# Antibody replacements at the surface of HigA

The target was killer suppression protein HigA from Mycobacteriaceae, possibly a single domain of it, and the binder was an antibody Fv.

Target sequence: MARLTASARVMQRDLGALRARKLAVRLAALRAVDFAVDLLPLPGRWHVLAGNWKGHMSADLDHPYRLLVRPREPAPLTGDGGIDWTATTAMTVVGIVDTH

Starting antibody: VH: QVQLQQSDAELVKPGASVKISCKASGYTLAEYFMHWAKQKPEQGLEWIGYILLAIGFIKYNEKFKGKATLTADKSSSTAYMQLNSLTSEDSAVYFCKRGSLIHWGQGTTLTVSS VL: DIQMTQSPASLSVSVGETVTITCRASENIGRYLAWYQQKQGKSPQLLVYAVSYLADGVPSRFSGSGSGTQYSLKINSLQSEDFGSYYCQHNLSLPPTFGGGTRLEIK

Predicted structure:
Amino acid sequence: MARLTASARVMQRDLGALRARKLAVRLAALRAVDFAVDLLPLPGRWHVLAGNWKGHMSADLDHPYRLLVRPREPAPLTGDGGIDWTATTAMTVVGIVDTH
Amino acid sequence: QVQLQQSDAELVKPGASVKISCKASGYTLAEYFMHWAKQKPEQGLEWIGYILLAIGFIKYNEKFKGKATLTADKSSSTAYMQLNSLTSEDSAVYFCKRGSLIHWGQGTTLTVSS
Amino acid sequence: DIQMTQSPASLSVSVGETVTITCRASENIGRYLAWYQQKQGKSPQLLVYAVSYLADGVPSRFSGSGSGTQYSLKINSLQSEDFGSYYCQHNLSLPPTFGGGTRLEIK
């Protein structure tokens, strides 16, 4: 178990470093855009989520993890009550999740 | 206060190249998209491309690939657009613009004349 | 590329009149539409984003509307500072493209 523990710790540091680097790129994109919709064409497969994550966007980190974000309240809404991503100017980082 | 100060008007011959500068102040240039646009008096505005220096991301309008090259220098807080193989069709006013919001440079007039 | 067709190309009007400028997209652009104002010799300035949201500092006499492929900018009770050129732009996809512009001139 000593060797496995050390190897696991090394792998976690390497996975943590890759995740940290990808996270920094995603956070730079969030700072750079004026509207949430402008994230969609950027690197990291930014996309709007459905189902249990309705009202959120995600971007890829190191597989299988994703960065999860949503509009800062109050969110601009369309006429049908969905989020208006074209008018959303502020985002909240929810966390890092495995959304599959 | 955000300001974008562009380089002076240029008069150049066909076949030459030109490098237009856009000096940013009041914010960190590397953290925001810098867009470039072309405006001809009778043809309106065309988007050339954008650069985000913080992540090394550049995109061009296909119409301007090979014509325009976008760069930026963090230490001088200046974005650049180089236009190559100039023809009379390149005569226009060129703007830099921070993001999709309100901050435009004052424009740089390029005249390509034989 | 998505083409933006703007009309009229020019319009001669008096202070106090109400003006409507229209913009048609060659395909459905949803809410990915902005309006810019450009005064002579100046750079364009954002007026409206997401069809109907006024940019900071834009007077309430300006309003945007539309959906799908048809959009309008309305200026109620024109002021002398409103004369200039107006452009629509889509930002649904790359490249974002602009309408041909509308020159609004004093009668």

Numbering runs sequentially along each chain, without an antibody scheme. All structures and binding outcomes were computed, and none was measured.

The site combined helices and loops. The heavy chain gathered Tyr32, Phe33 and Leu52 around target Ala32, with Ile55 on target Val25 and Phe57 on target Leu42 and Pro43. Heavy Ser100 hydrogen-bonded to target Asp34, while heavy Leu101 lay against that aspartate and target Phe35. The light chain covered target Phe35, Val37, Thr86 and Ala87, and light Arg31 formed a salt bridge with target Asp84.

Each design was built on the best one so far, called the template, and compared with it.

## 1. Heavy S100P + heavy L101R

For the heavy S100P + L101R variant, the predicted strength of binding shrank. In CDR-H3, Ser100 had made two hydrogen bonds to target Asp34. Proline, which has neither a hydroxyl nor a backbone NH, rested against target Asp38 instead. Heavy Arg101 kept the contact with target Phe35 but left Asp34 for a salt bridge to Asp38. Letting go of Asp34 probably cost more than the new contacts repaid.

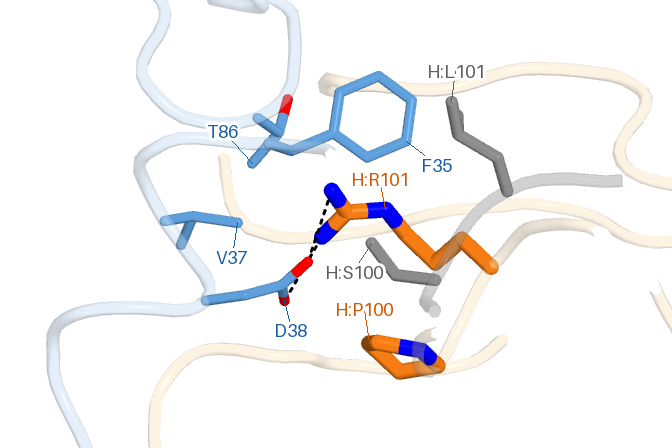
Heavy S100P + L101R near target Phe35 and Asp38, with the old binder laid onto the new pose, old side chains gray, new ones orange and target residues blue. Here and below, any dashes link polar atoms that lie close in one sampled model; the text follows the consensus of the predictions, so the two can differ.

## 2. Light Y32N

Light Y32N improved predicted binding over the template. The CDR-L1 tyrosine had leaned on target Val37 and Thr86, which the smaller, polar asparagine only grazed. Reduced contact did not explain the gain, but the ring was evidently dispensable. This design became the template.

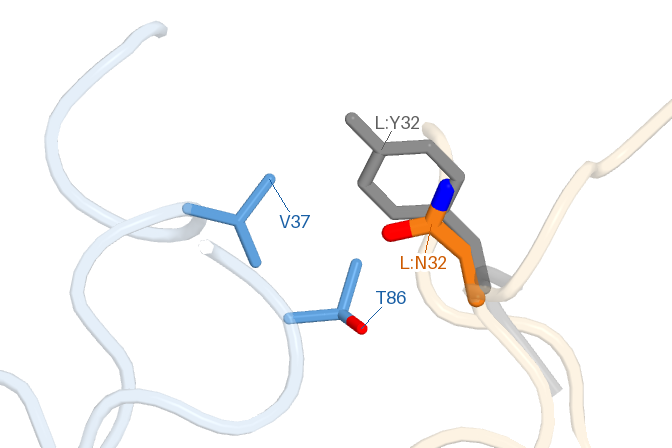
Light Y32N beside target Val37 and Thr86.

## 3. Heavy Y32R + light Y49L

The consequence of heavy Y32R + light Y49L was worse predicted binding. Heavy Tyr32 in CDR-H1 had only brushed the template's site, whereas arginine pressed on target Ala32 and paired with target Asp34. In the light framework, Leu49 retained the tyrosine's contact with target Phe35 but lost target Ala87. A broad ring may have spanned these two better, although either replacement could have caused the decline.

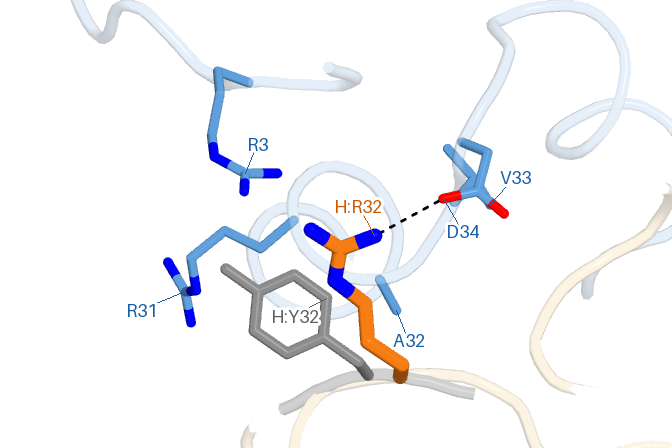
Heavy Y32R with target Arg31, Ala32 and Asp34.

## 4. Light R31G + light Y49K + light A50G

For the light R31G + Y49K + A50G variant, modelled binding strength fell. Light Gly31 gave up the salt bridge to target Asp84, and light Gly50 lost most of the alanine's contact with target Thr86 and Ala87. Light Lys49 left target Phe35 and Ala87 to bond with the Thr86 backbone. The antibody also shifted, losing the backbone hydrogen bond between heavy Ser100 and target Asp34. Together, these light side chains seemed to help position both chains.

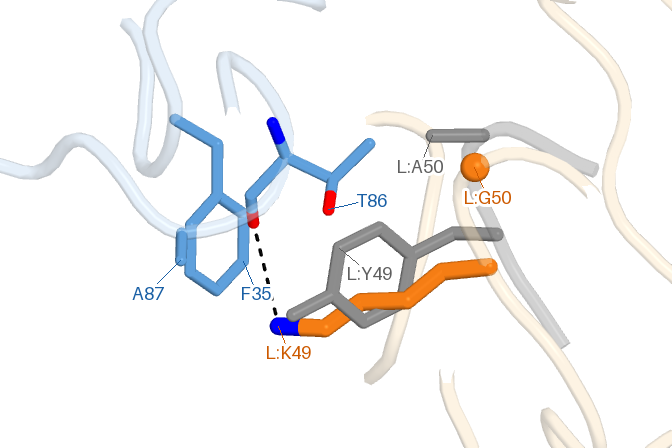
Light Y49K + A50G near target Phe35, Thr86 and Ala87, with the old binder laid onto the new pose.

## 5. Heavy Y32V + heavy L101V

With heavy Y32V + L101V, computed binding deteriorated relative to the template. Heavy position 32 remained marginal to the interface, and heavy Val101 met target Asp34 and Phe35 as leucine had. The shorter, beta-branched valines may have fitted less snugly, but the contacts offered no clear explanation.

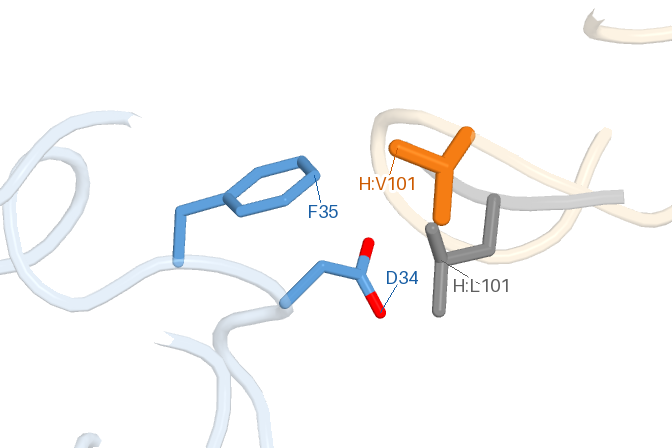
Heavy L101V beside target Asp34 and Phe35.

## 6. Heavy G99S

The result of heavy G99S was far worse predicted binding. This CDR-H3 glycine had scarcely reached target Asp34, while serine added a hydrogen bond to the backbone of target Ala32. Glycine fits tight spaces and permits unusual backbone angles, and either property may have mattered much more than the extra bond.

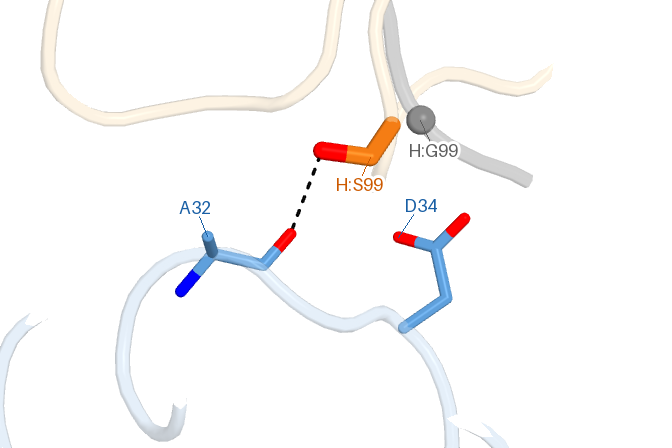
Heavy G99S with target Ala32 and Asp34.

## 7. Heavy E31D + light R31Y

For heavy E31D + light R31Y, expected binding strength dropped sharply. No reliable complex emerged, so new contacts could not be assigned. Heavy Glu31 had only skimmed the target helix, whereas light Arg31 had contacted target Thr86 and paired with target Asp84. Losing that positive charge was the likelier cause, though it was not tested alone.

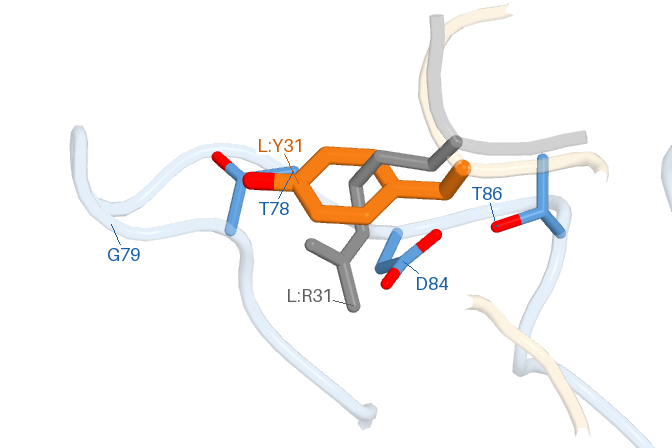
Light R31Y near target Asp84 and Thr86, with the variant laid onto the earlier design's pose.

## 8. Heavy L29I + heavy G99S + light Y53R

With heavy L29I + heavy G99S + light Y53R, predicted binding fell far below the template's. Heavy position 29 had no stable contact before or after. Heavy Ser99 hydrogen-bonded to target Ala32 and Asp34. In CDR-L2, Arg53 kept the tyrosine's contact with target Ala87, adding a hydrogen bond to the Leu77 backbone and a salt bridge to Asp84. Since G99S alone had been very damaging, it probably masked whatever the other replacements did.

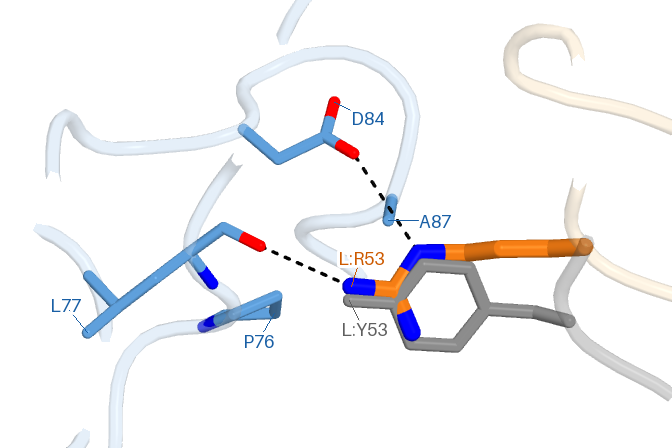
Light Y53R with target Leu77, Asp84 and Ala87.

## 9. Heavy L52I

The effect of heavy L52I was weaker modelled binding. Both isomers touched target Ala32 from CDR-H2, and heavy Phe33 and Ile55 even gained contacts, so the contacts did not account for the loss. Isoleucine branches closer to the backbone, a shape that may have suited this spot less well.

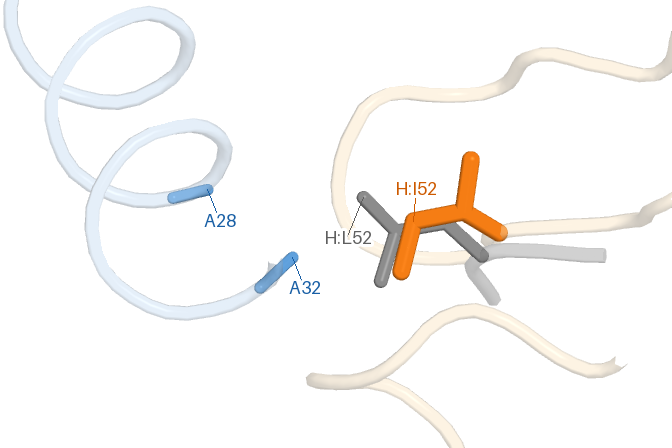
Heavy L52I beside target Ala28 and Ala32.

## 10. Heavy E31Q + heavy F33H

For the heavy E31Q + F33H variant, predicted binding strength shrank greatly, and the antibody could not be placed with confidence. In CDR-H1, glutamine removed a negative charge near target Arg31. Histidine put a smaller, polar ring where phenylalanine had bridged target Ala32 and Leu42. That nonpolar patch plausibly preferred phenylalanine, but the two effects were not separated.

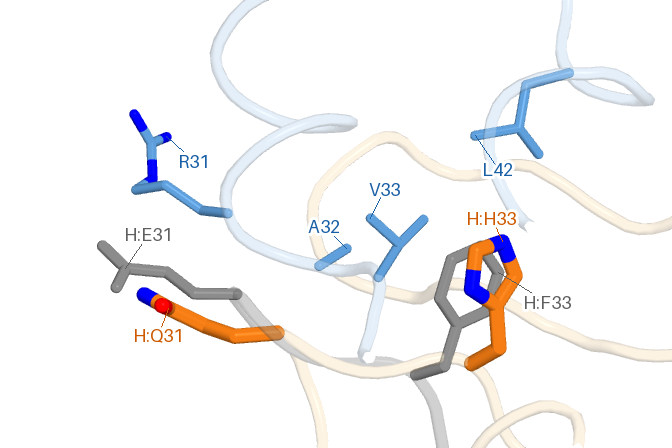
Heavy E31Q + F33H with target Arg31, Ala32 and Leu42.

## 11. Heavy Y32F

With heavy Y32F, computed binding held about steady against the template. Phenylalanine settled onto target Ala32, which tyrosine had touched only lightly. Neither the hydroxyl nor the closer contact appeared to matter much, and the template kept its tyrosine.

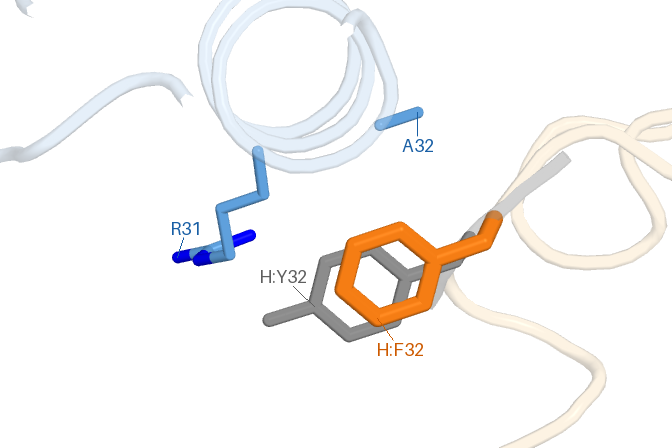
Heavy Y32F beside target Arg31 and Ala32.

## 12. Heavy L101Q + light Y53K

Heavy L101Q + light Y53K led to worse predicted binding. Heavy Gln101 stayed on target Phe35 but left target Asp34. That aspartate also lost its backbone hydrogen bond with heavy Ser100, while gaining a salt bridge to heavy Arg98. Light Lys53 touched target Ala87, like tyrosine, without the polar bonds arginine had made. As in design 1, a disturbed CDR-H3 fit was a plausible cause.

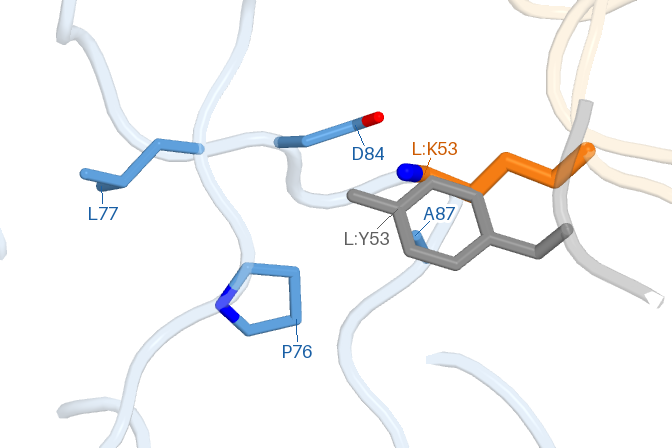
Light Y53K with target Leu77, Asp84 and Ala87.

## 13. Heavy G56D + light Y53R

For heavy G56D + light Y53R, the predicted strength of binding grew. Light Arg53 again kept target Ala87 while bonding to the target's Leu77 backbone and Asp84. Its guanidinium group can engage several acceptors at once, which suited this loop. Heavy position 56 in CDR-H2 made no lasting contact as either residue. Arginine was therefore the likelier contributor, although no design isolated it. Both replacements joined light Y32N in the template.

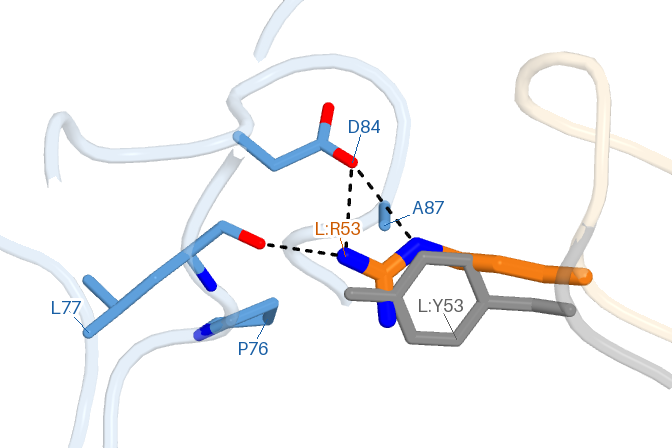
Light Y53R among target Pro76, Leu77, Asp84 and Ala87.

## 14. Heavy F33W

With heavy F33W, modelled binding deteriorated severely versus the template, and no dependable arrangement of the complex was found. The larger indole may not have fitted where phenylalanine met target Ala32 and Leu42. Together with the histidine design, this suggested narrow limits on both size and polarity.

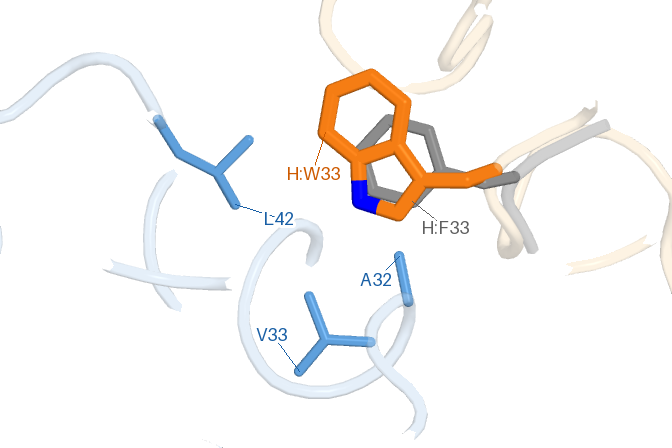
Heavy F33W with target Ala32, Val33 and Leu42.

## 15. Heavy E31D + heavy F57L + light L92E

The consequence of heavy E31D + heavy F57L + light L92E was better predicted binding. Heavy Asp31 lay against target Arg31, as glutamate had in the template, keeping an acid beside a base. Heavy Leu57 in CDR-H2 retained target Pro43 but released Leu42, and light position 92 in CDR-L3 had no persistent contact either way. These contacts left the gain unexplained, though the presence of E31D strengthened the suspicion against light R31Y in design 7. All three replacements were kept.

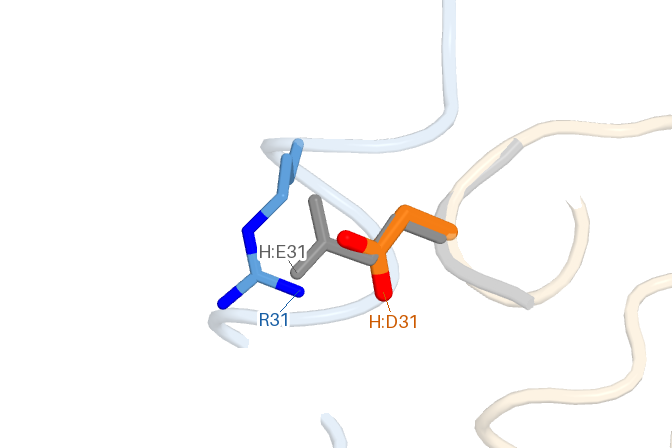
Heavy E31D beside target Arg31.

## What the predictions favored

Design 15 was the best overall, with far better predicted binding than the start and a confidently modelled interface. It carried heavy E31D + G56D + F57L and light Y32N + Y53R + L92E.

Final antibody: VH: QVQLQQSDAELVKPGASVKISCKASGYTLADYFMHWAKQKPEQGLEWIGYILLAIDLIKYNEKFKGKATLTADKSSSTAYMQLNSLTSEDSAVYFCKRGSLIHWGQGTTLTVSS VL: DIQMTQSPASLSVSVGETVTITCRASENIGRNLAWYQQKQGKSPQLLVYAVSRLADGVPSRFSGSGSGTQYSLKINSLQSEDFGSYYCQHNESLPPTFGGGTRLEIK

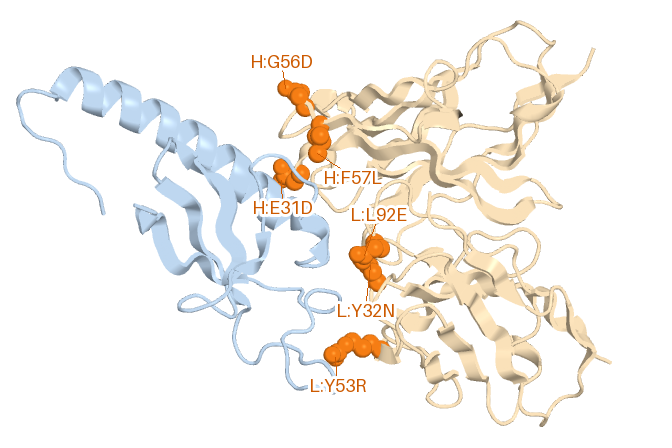
The whole final complex, with the target pale blue, the binder pale orange and side chains that differ from the start as orange spheres.

On the heavy chain, the predictions favored precisely shaped nonpolar side chains around target Ala32, namely Phe33 and Leu52. Over target Asp34 and Phe35, they favored heavy Gly99, a hydrogen-bonding Ser100 and a hydrophobic Leu101. Heavy position 32 accepted either tyrosine or phenylalanine.

On the light chain, they favored Arg31 and Arg53 facing target Asp84, aromatic Tyr49 across target Phe35 and Ala87, and compact Asn32 and Ala50 by target Thr86. Apart from Asn32, these preferences were inferred from combined replacements, as were those at heavy positions 100 and 101.

The clearest replacements to avoid were heavy G99S, F33W and L52I, each unfavorable alone. Designs that removed light Arg31 or loosened the hold of heavy Ser100 and Leu101 on target Asp34 also fared worse. A new hydrogen bond or salt bridge was no guarantee of better predicted binding, and every gain left this central fit's residues unchanged.